# Reading a minibinder interface on a LytTR-type domain

A tryptophan on a loop is the most distinctive residue of this site, which also includes strand residues and a second loop bearing an arginine and a histidine. The target is an HTH LytTR-type domain-containing protein from Paenibacillus, possibly just one domain of it. The binder is a 72-residue minibinder that meets it with two helices. All structures and binding outcomes here are computer predictions, not measurements.

Target sequence: MEWNRTLAVTKDADGKSGLFSLSVDDILFFRIVSGRLIAHTSTDKYYLVGGEKINRFLSALNSSGCHFYRSDRGDIPDITKIRKFNKDWARAYFTDCPDAKSKFIYISRHRFNEFVELTMKHNAYIRELENQPQ

Starting binder: MEEIAEKYIEKLEKLTEKLINEHKKNPNDKKIEKRLDLAFYSYIDLVKEYEFGDFKMVIKLYKEFIKKFLAQ

Co-folded model of the target and the binder:
Amino acid sequence: MEWNRTLAVTKDADGKSGLFSLSVDDILFFRIVSGRLIAHTSTDKYYLVGGEKINRFLSALNSSGCHFYRSDRGDIPDITKIRKFNKDWARAYFTDCPDAKSKFIYISRHRFNEFVELTMKHNAYIRELENQPQ
Amino acid sequence: MEEIAEKYIEKLEKLTEKLINEHKKNPNDKKIEKRLDLAFYSYIDLVKEYEFGDFKMVIKLYKEFIKKFLAQ
């Protein structure tokens, strides 16, 4: 039985809102705060249920066809969803025309150019695969 | 406590923005780069703790930042 591409999450840190299924296709990035792994969609954030080691969790996701790569100590974007970079603030946005409400992730300042190049190369490869004749 | 945390974040944001602009004018100045790195990563830590709702941690981290920044 294949994985259904959902994660068990709650809307609050204490789990009092109950369990919800969140599609990984809606997740723009994960953010680590005080040891908690938080999944961000375009509009909301959700707290993951469970205490799995983060590296093992990410490995499992990426082995299952996801593209979550750490950009700094605490931000783990889906690199296929990044649309715009800002070098001054070392940020990446998930929309072409970000405004004050747009979500973003941070990229390590000293690895910024490297991360941009990796993101573009990875996404160019994915687009080549999708453009192959059926 | 939330209001104090917000004021500290705003102060660090303005300082970080100033240092970003100074670094752009003098990109090879190692003193500016070191000050920018400290301010930038401290700012990120404050914002993430504020988003989590730990305002006491925001205040603690700001005070630690100021101490380190003035010692440079």
């Amino acid at each position: 039985m294949e994985w259904n591409r959902t994660l068990a999450v709650t809307k609050d840190a204490d789990g009092k809102s109950g369990l919800f299924s969140l599609s990984v296709d809606d997740i723009l990035f994960f953010r680590i705060v005080s040891g908690r792994l938080i999944a961000h969609t375009s509009t909301d954030k959700y707290y993951l249920v469970g205490g799995e080691k983060i590296n093992r969790f990410l490995s499992a996701l990426n082995s299952s066809g996801c593209h979550f790569y750490r950009s700094d100590r605490g931000d783990i974007p889906d690199i296929t969803k990044i649309r715009k970079f800002n070098k001054d603030w070392a940020r990446a946005y998930f929309t072409d025309c970000p405004d004050a409400k747009s979500k973003f992730i941070y990229i390590s300042r000293h690895r910024f150019n490297e991360f941009v190049e990796l993101t573009m190369k990875h996404n160019a490869y994915i687009r080549e695969l999708e453009n192959q004749p059926q | 406590m939330e209001e104090i945390a917000e004021k500290y974040i705003e102060k660090l944001e303005k300082l970080t923005e100033k240092l970003i602009n100074e670094h752009k004018k003098n990109p090879n100045d190692k003193k500016i780069e070191k000050r920018l790195d400290l301010a930038f990563y401290s700012y990120i830590d404050l914002v993430k703790e504020y988003e989590f709702g730990d305002f006491k941690m925001v205040i603690k981290l700001y005070k630690e930042f100021i101490k380190k920044f003035l010692a440079q």

Helix 1 of the binder lies against the target's Asp88 and Trp89. Helix 2 runs from the target's Arg109 and His110, past Trp89 and Tyr106, to Arg31 and Val33. Each step mutates the parent sequence, meaning the best design so far, and is judged against it.

## Step 1. Thr16Asp/Asp45Pro/Phe52Tyr

The binder's Thr16 rests on the target's Trp89, Asp45 has no lasting contact, and Phe52 lies against the target's Val33, Arg36 and Tyr47. Do these mutations affect binding?

They seem to: predicted binding weakens sharply, and the parent sequence stays. The variant has no reliable placement on the target. Proline lacks the backbone NH that a helix needs and may disrupt helix 2, but none of the three mutations is tested alone.

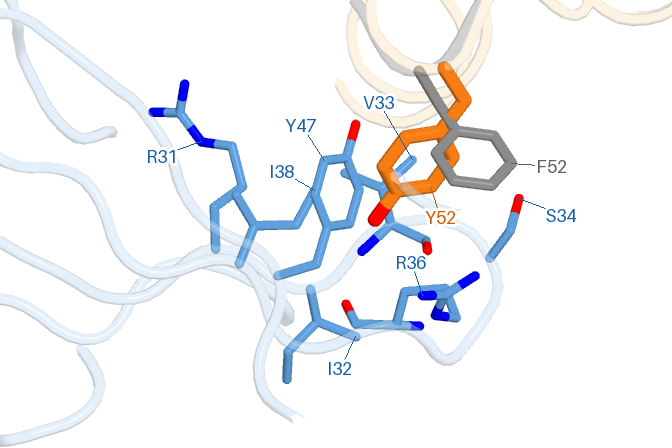
Phe52Tyr is overlaid on the parent's pose, with the old side chain in gray, the new one in orange and target residues, including Val33, Arg36 and Tyr47, in blue. Each close-up shows one of several predicted models, with close polar atoms joined by dashes; the text follows the consensus of the predictions, so the two can differ.

## Step 2. Glu17Gln

Glu17, on the binder's first helix, leans on the target's Trp89. Does glutamine here do anything to binding?

Yes, it strengthens predicted binding, and Gln17 is carried forward. It keeps the packing and adds a hydrogen bond to Trp89. A neutral amide of similar size probably suits this aromatic neighbor better than a charged carboxylate.

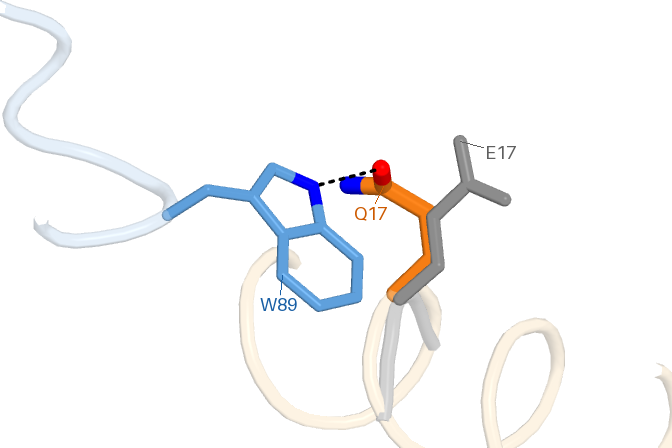
Glu17Gln is shown beside the target's Trp89.

## Step 3. Tyr43Phe/Phe52Lys

The binder's Tyr43 sits against the target's Trp89, while Phe52 covers the target's Val33, Arg36 and Tyr47. How does this pair of mutations change recognition?

Recognition is predicted to improve, and both mutations join the parent sequence. Phe43 still meets Trp89, while Lys52 retains only Val33. The binder's Lys48 loses its salt bridge to the target's Asp72 but also moves away from the like-charged Arg31. Relief of that repulsion may help, as may a less polar ring beside Trp89; the credit cannot be divided.

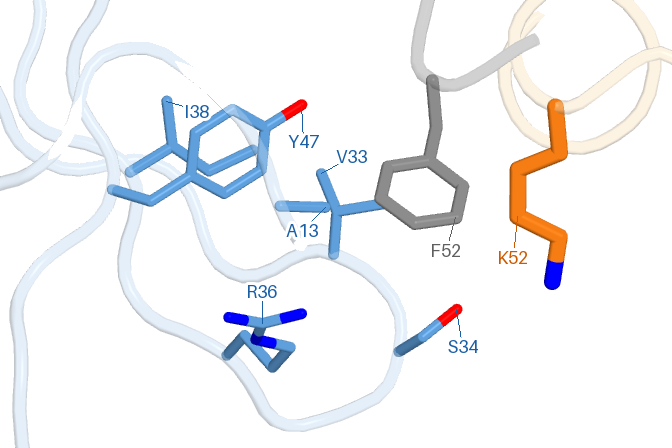
Phe52Lys is shown with target residues including Val33, Arg36 and Tyr47.

## Step 4. Gln17Phe/Lys24His/Asp37Asn

The binder's Gln17 hydrogen-bonds to the target's Trp89. Its Lys24 forms a salt bridge with the target's Asp88, and its Asp37 pairs with Arg109 and hydrogen-bonds to His110. Does replacing all three affect binding?

It seems to: modelled binding falls steeply, with no dependable pose, and the mutations are dropped. Phenylalanine cannot reproduce the amide's hydrogen bond, histidine is usually uncharged, and asparagine is neutral. The combined loss of polar partners is a plausible cause.

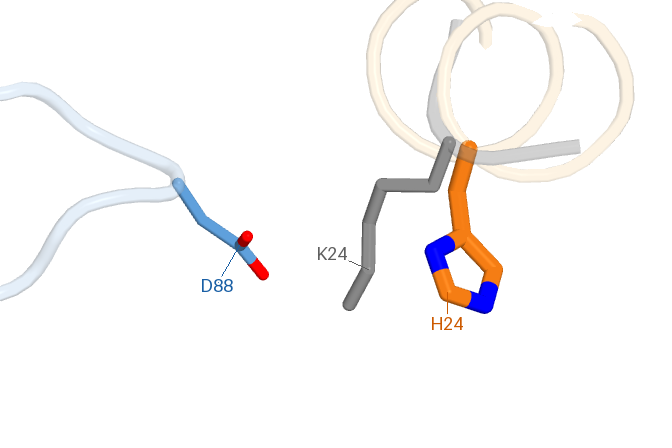
Lys24His is overlaid on the parent's pose beside the target's Asp88.

## Step 5. Phe40Trp

The binder's Phe40 nestles among the target's Trp89, Tyr106 and Arg109. Does a larger ring do anything to binding?

Yes, it weakens predicted binding, so Phe40 stays. Trp40 keeps those neighbors, reaches the target's Ala90 and hydrogen-bonds to the backbone of Trp89. These contacts do not explain the decline, although the bulkier indole may fit less comfortably.

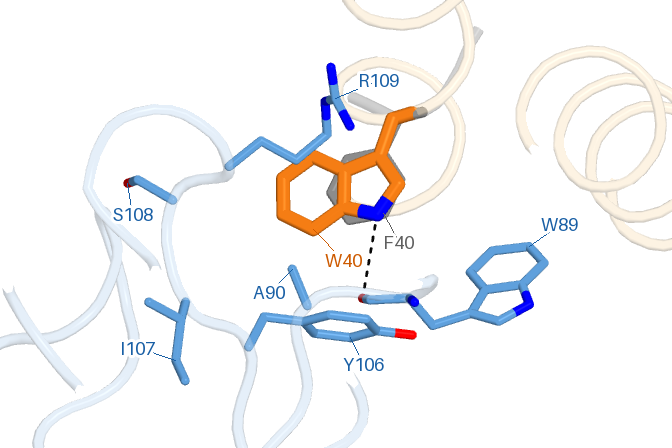
Phe40Trp is shown with target residues including Trp89, Ala90, Tyr106 and Arg109.

## Step 6. Phe40Trp/Glu49Tyr

The binder's Phe40 again starts among the target's Trp89, Tyr106 and Arg109, while Glu49 has no persistent partner in this parent. What do the two mutations together do to recognition?

Predicted recognition suffers greatly, and neither is kept. Trp40 makes the same contacts as in step 5, and Tyr49 finds no steady partner. The larger drop suggests that Tyr49 adds a cost of its own.

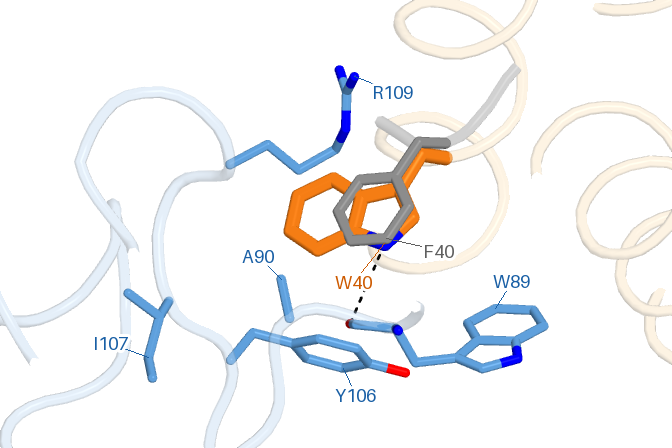
Phe40Trp is shown amid the target's Trp89, Ala90, Tyr106, Ile107 and Arg109.

## Step 7. Glu33Asp

Glu33, on the binder's second helix, rests against the target's His110. Does shortening this acidic side chain affect binding?

It seems to: computed binding improves, and Asp33 enters the parent sequence. It forms a salt bridge with the target's Arg109 and a hydrogen bond with His110. The charge is unchanged, so the shorter side chain probably positions the carboxylate better for this loop.

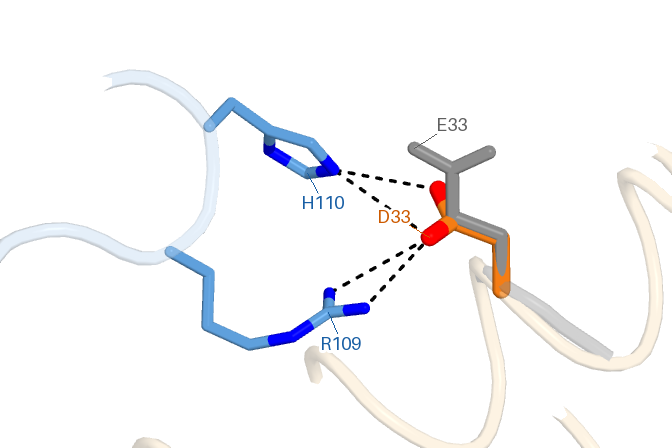
Glu33Asp is shown with the target's Arg109 and His110.

## Step 8. Glu49Tyr

The binder's Glu49 still holds no steady contact with the target. Does tyrosine alone do anything to binding?

Yes, it greatly weakens predicted binding, and Glu49 remains. Tyr49 has no lasting contact either, so direct contacts offer no explanation. Glutamate may contribute through longer-range attraction to the target's basic residues, or by supporting the binder's own helix.

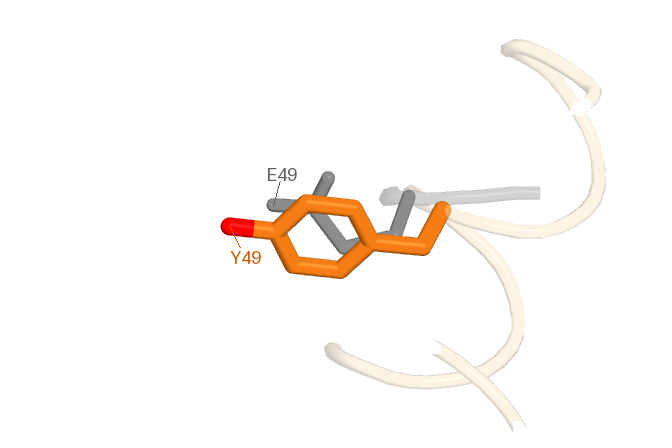
Glu49Tyr is shown with no target residue near enough to be drawn.

## Step 9. Phe40Trp

With Asp33 in the parent sequence, the binder's Phe40 touches the target's Trp89, Ala90, Tyr106 and Arg109. How does tryptophan affect recognition in this setting?

Recognition is predicted to suffer, and Phe40 is retained. Trp40 again bonds to the Trp89 backbone, but the binder's Tyr41 loses its hydrogen bond to the backbone of the target's Arg109. This fits the idea of a slightly crowded pocket, though that loss does not accompany the earlier tryptophan variants.

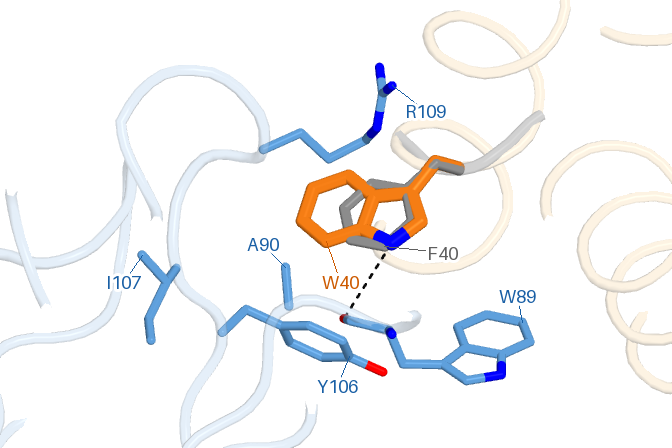
Phe40Trp is shown with the target's Trp89, Ala90, Tyr106, Ile107 and Arg109.

## Step 10. Asp37Lys

The binder's Asp37 forms a salt bridge with the target's Arg109. Does reversing its charge affect binding?

It seems to: predicted binding drops sharply, no convincing pose emerges, and Asp37 stays. Lysine cannot form that salt bridge and probably repels the arginine. This single mutation also makes Asp37Asn a stronger suspect in step 4.

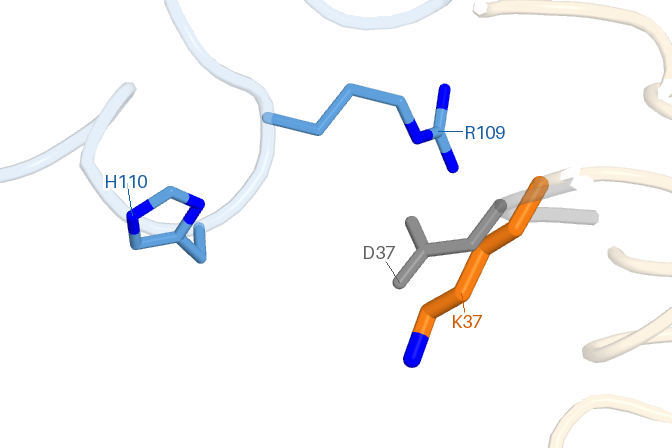
Asp37Lys is shown with the target's Arg109 and His110.

## Step 11. Ile9Ala/Ile44Thr/Lys52Val

The binder's Ile9 has no regular contact with the target, Ile44 lies on the target's Tyr106, and Lys52 on its Val33. Do three smaller side chains do anything to binding?

Yes, they strengthen modelled binding, and all three are carried forward. Ala9 makes no steady contact, while Thr44 and Val52 keep the partners of their predecessors. The binder's Asp37 now packs against the target's His110 as Asp33 loses its hydrogen bond there, and the binder's Lys48 returns to the like-charged Arg31. Smaller side chains may let helix 2 settle better, but no mutation can be singled out.

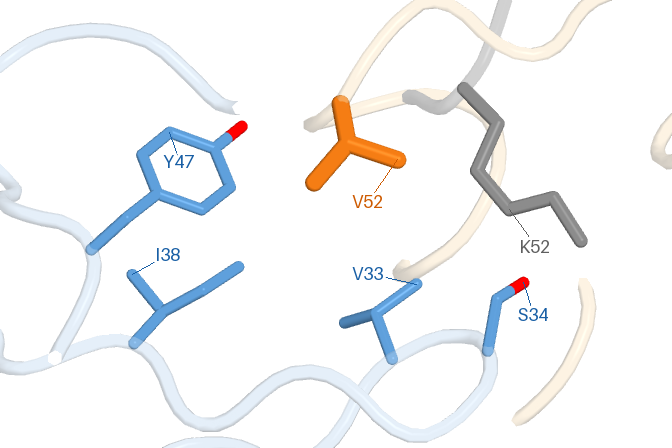
Lys52Val is shown with the target's Val33, Ser34, Ile38 and Tyr47.

## Step 12. Thr44Tyr

The binder's Thr44 sits against the target's Tyr106. What does an aromatic ring here do to recognition?

Predicted recognition suffers badly, so Thr44 stays. Tyr44 still touches Tyr106, and the binder's Lys48 gains contact with the target's Val33. However, the binder's Phe40 leaves Tyr106, Asp37 stops packing against His110, and Tyr41 loses its bond to the Arg109 backbone. A ring seems to displace the helix where isoleucine and threonine both fit.

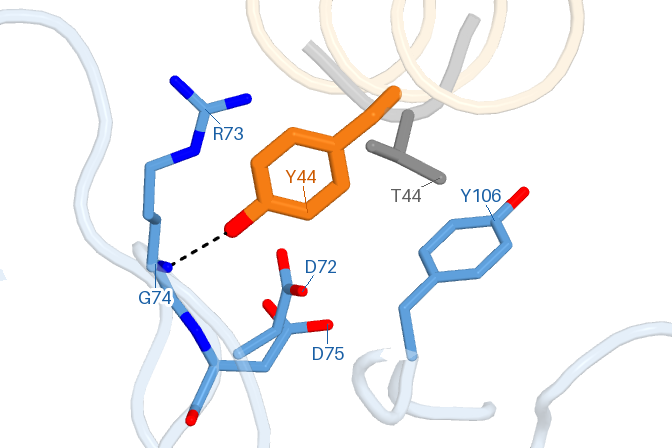
Thr44Tyr is shown with the target's Asp72, Arg73, Gly74, Asp75 and Tyr106.

## Step 13. Leu36Phe/Phe40Leu

The binder's Leu36 lies along the target's Arg109, and Phe40, a helical turn away, meets Trp89, Ala90, Tyr106 and Arg109. Does exchanging the two affect binding?

It seems to: computed binding is far weaker, with no trustworthy pose, and the exchange is discarded. Leucine may underfill the aromatic pocket, or Phe36 may crowd Arg109. Hydrophobic side chains are apparently not interchangeable here.

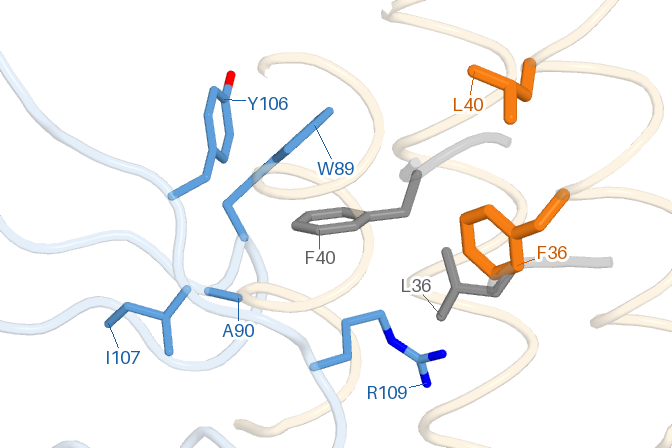
Leu36Phe/Phe40Leu is overlaid on the parent's pose with target residues including Trp89, Tyr106 and Arg109.

## Step 14. Asp33Ala

The binder's Asp33 is salt-bridged to the target's Arg109. Does trimming it to alanine do anything to binding?

Yes, it weakens predicted binding, and Asp33 is kept. Ala33 only grazes Arg109, and the binder's Asp37 no longer packs against His110. Since aspartate outperforms both glutamate and alanine, this position probably needs negative charge at the right reach.

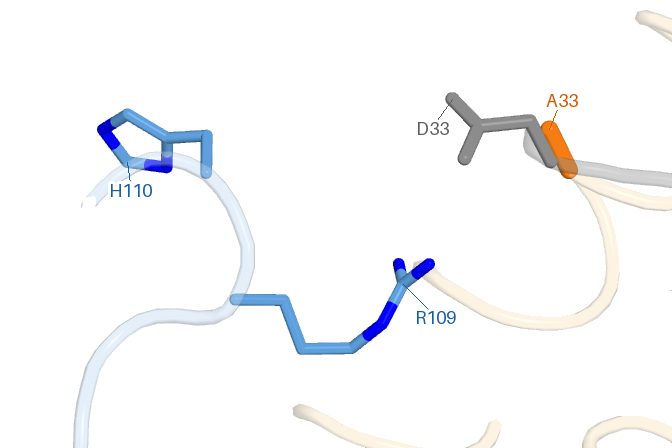
Asp33Ala is shown beside the target's Arg109 and His110.

## Step 15. Glu13Arg/Tyr41Glu

The binder's Glu13 touches the target's Trp89, while Tyr41 rests on the target's Ser108 and hydrogen-bonds to the Arg109 backbone. How do these replacements affect recognition?

Recognition is predicted to suffer severely, and the parent sequence stands. No reliable pose is found. Glutamate may be unable to reproduce the tyrosine's packing and backbone bond, although the charge reversal at position 13 could also be responsible.

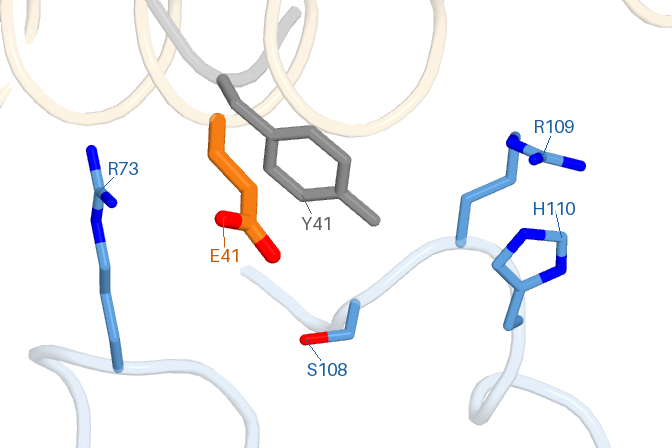
Tyr41Glu is shown with the target's Arg73, Ser108, Arg109 and His110.

## Step 16. Leu36Asp/Asp37Thr

The binder's Leu36 packs along the target's Arg109, while Asp37 forms a salt bridge with it and both touches and hydrogen-bonds to His110. Does moving the acid one position affect binding?

It seems to: predicted binding weakens greatly, the placement becomes uncertain, and neither mutation is kept. Neighboring helix positions point about 100 degrees apart, so Asp36 probably cannot stand in for Asp37. Losing leucine's nonpolar surface may add to the cost.

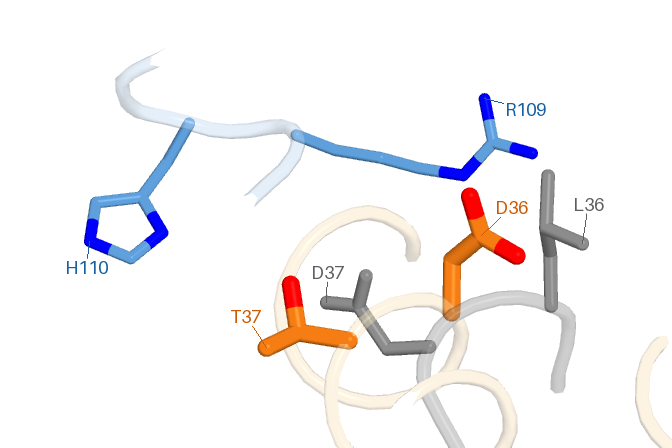
Leu36Asp/Asp37Thr is shown with the target's Arg109 and His110.

## The best design

The design from step 11 is the best overall. It carries Ile9Ala/Glu17Gln/Glu33Asp/Tyr43Phe/Ile44Thr/Phe52Val, has a confidently modelled interface and is predicted to bind far better than the starting binder.

Final binder: MEEIAEKYAEKLEKLTQKLINEHKKNPNDKKIDKRLDLAFYSFTDLVKEYEVGDFKMVIKLYKEFIKKFLAQ

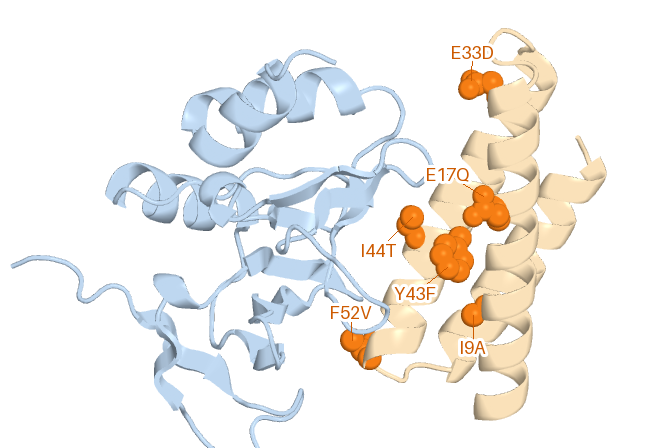
The whole final complex is shown with the target in pale blue, the binder in pale orange and side chains that differ from the start as orange spheres.

## What this target wants

Around the target's Trp89, the predictions favor close packing from the binder's Thr16, Ile20, Phe40 and Phe43, with a neutral hydrogen-bonding glutamine at 17. Phenylalanine suits position 40 better than tryptophan, despite the latter's extra hydrogen bond. The binder's Lys24 pairs with the neighboring Asp88, though it is never tested alone.

At the target's Arg109 and His110, they favor aspartates at binder positions 33 and 37. Leu36 and Tyr41 complete this patch, with the caveat that each is changed only alongside another mutation.

Toward the target's Tyr106 and Val33, they favor compact side chains, Thr44 and Val52, which arrive together. In the final model, the binder's Asp45, Lys48 and Glu51 supply opposite charges for the target's Arg73, Asp72 and Asp75, and Arg31, respectively. Glu49 is worth keeping, although its hydrogen bond to the target's Ser34 appears in only some models.

The predictions argue most clearly against lysine at binder position 37 and tyrosine at 44 or 49, and more moderately against alanine at 33 and tryptophan at 40.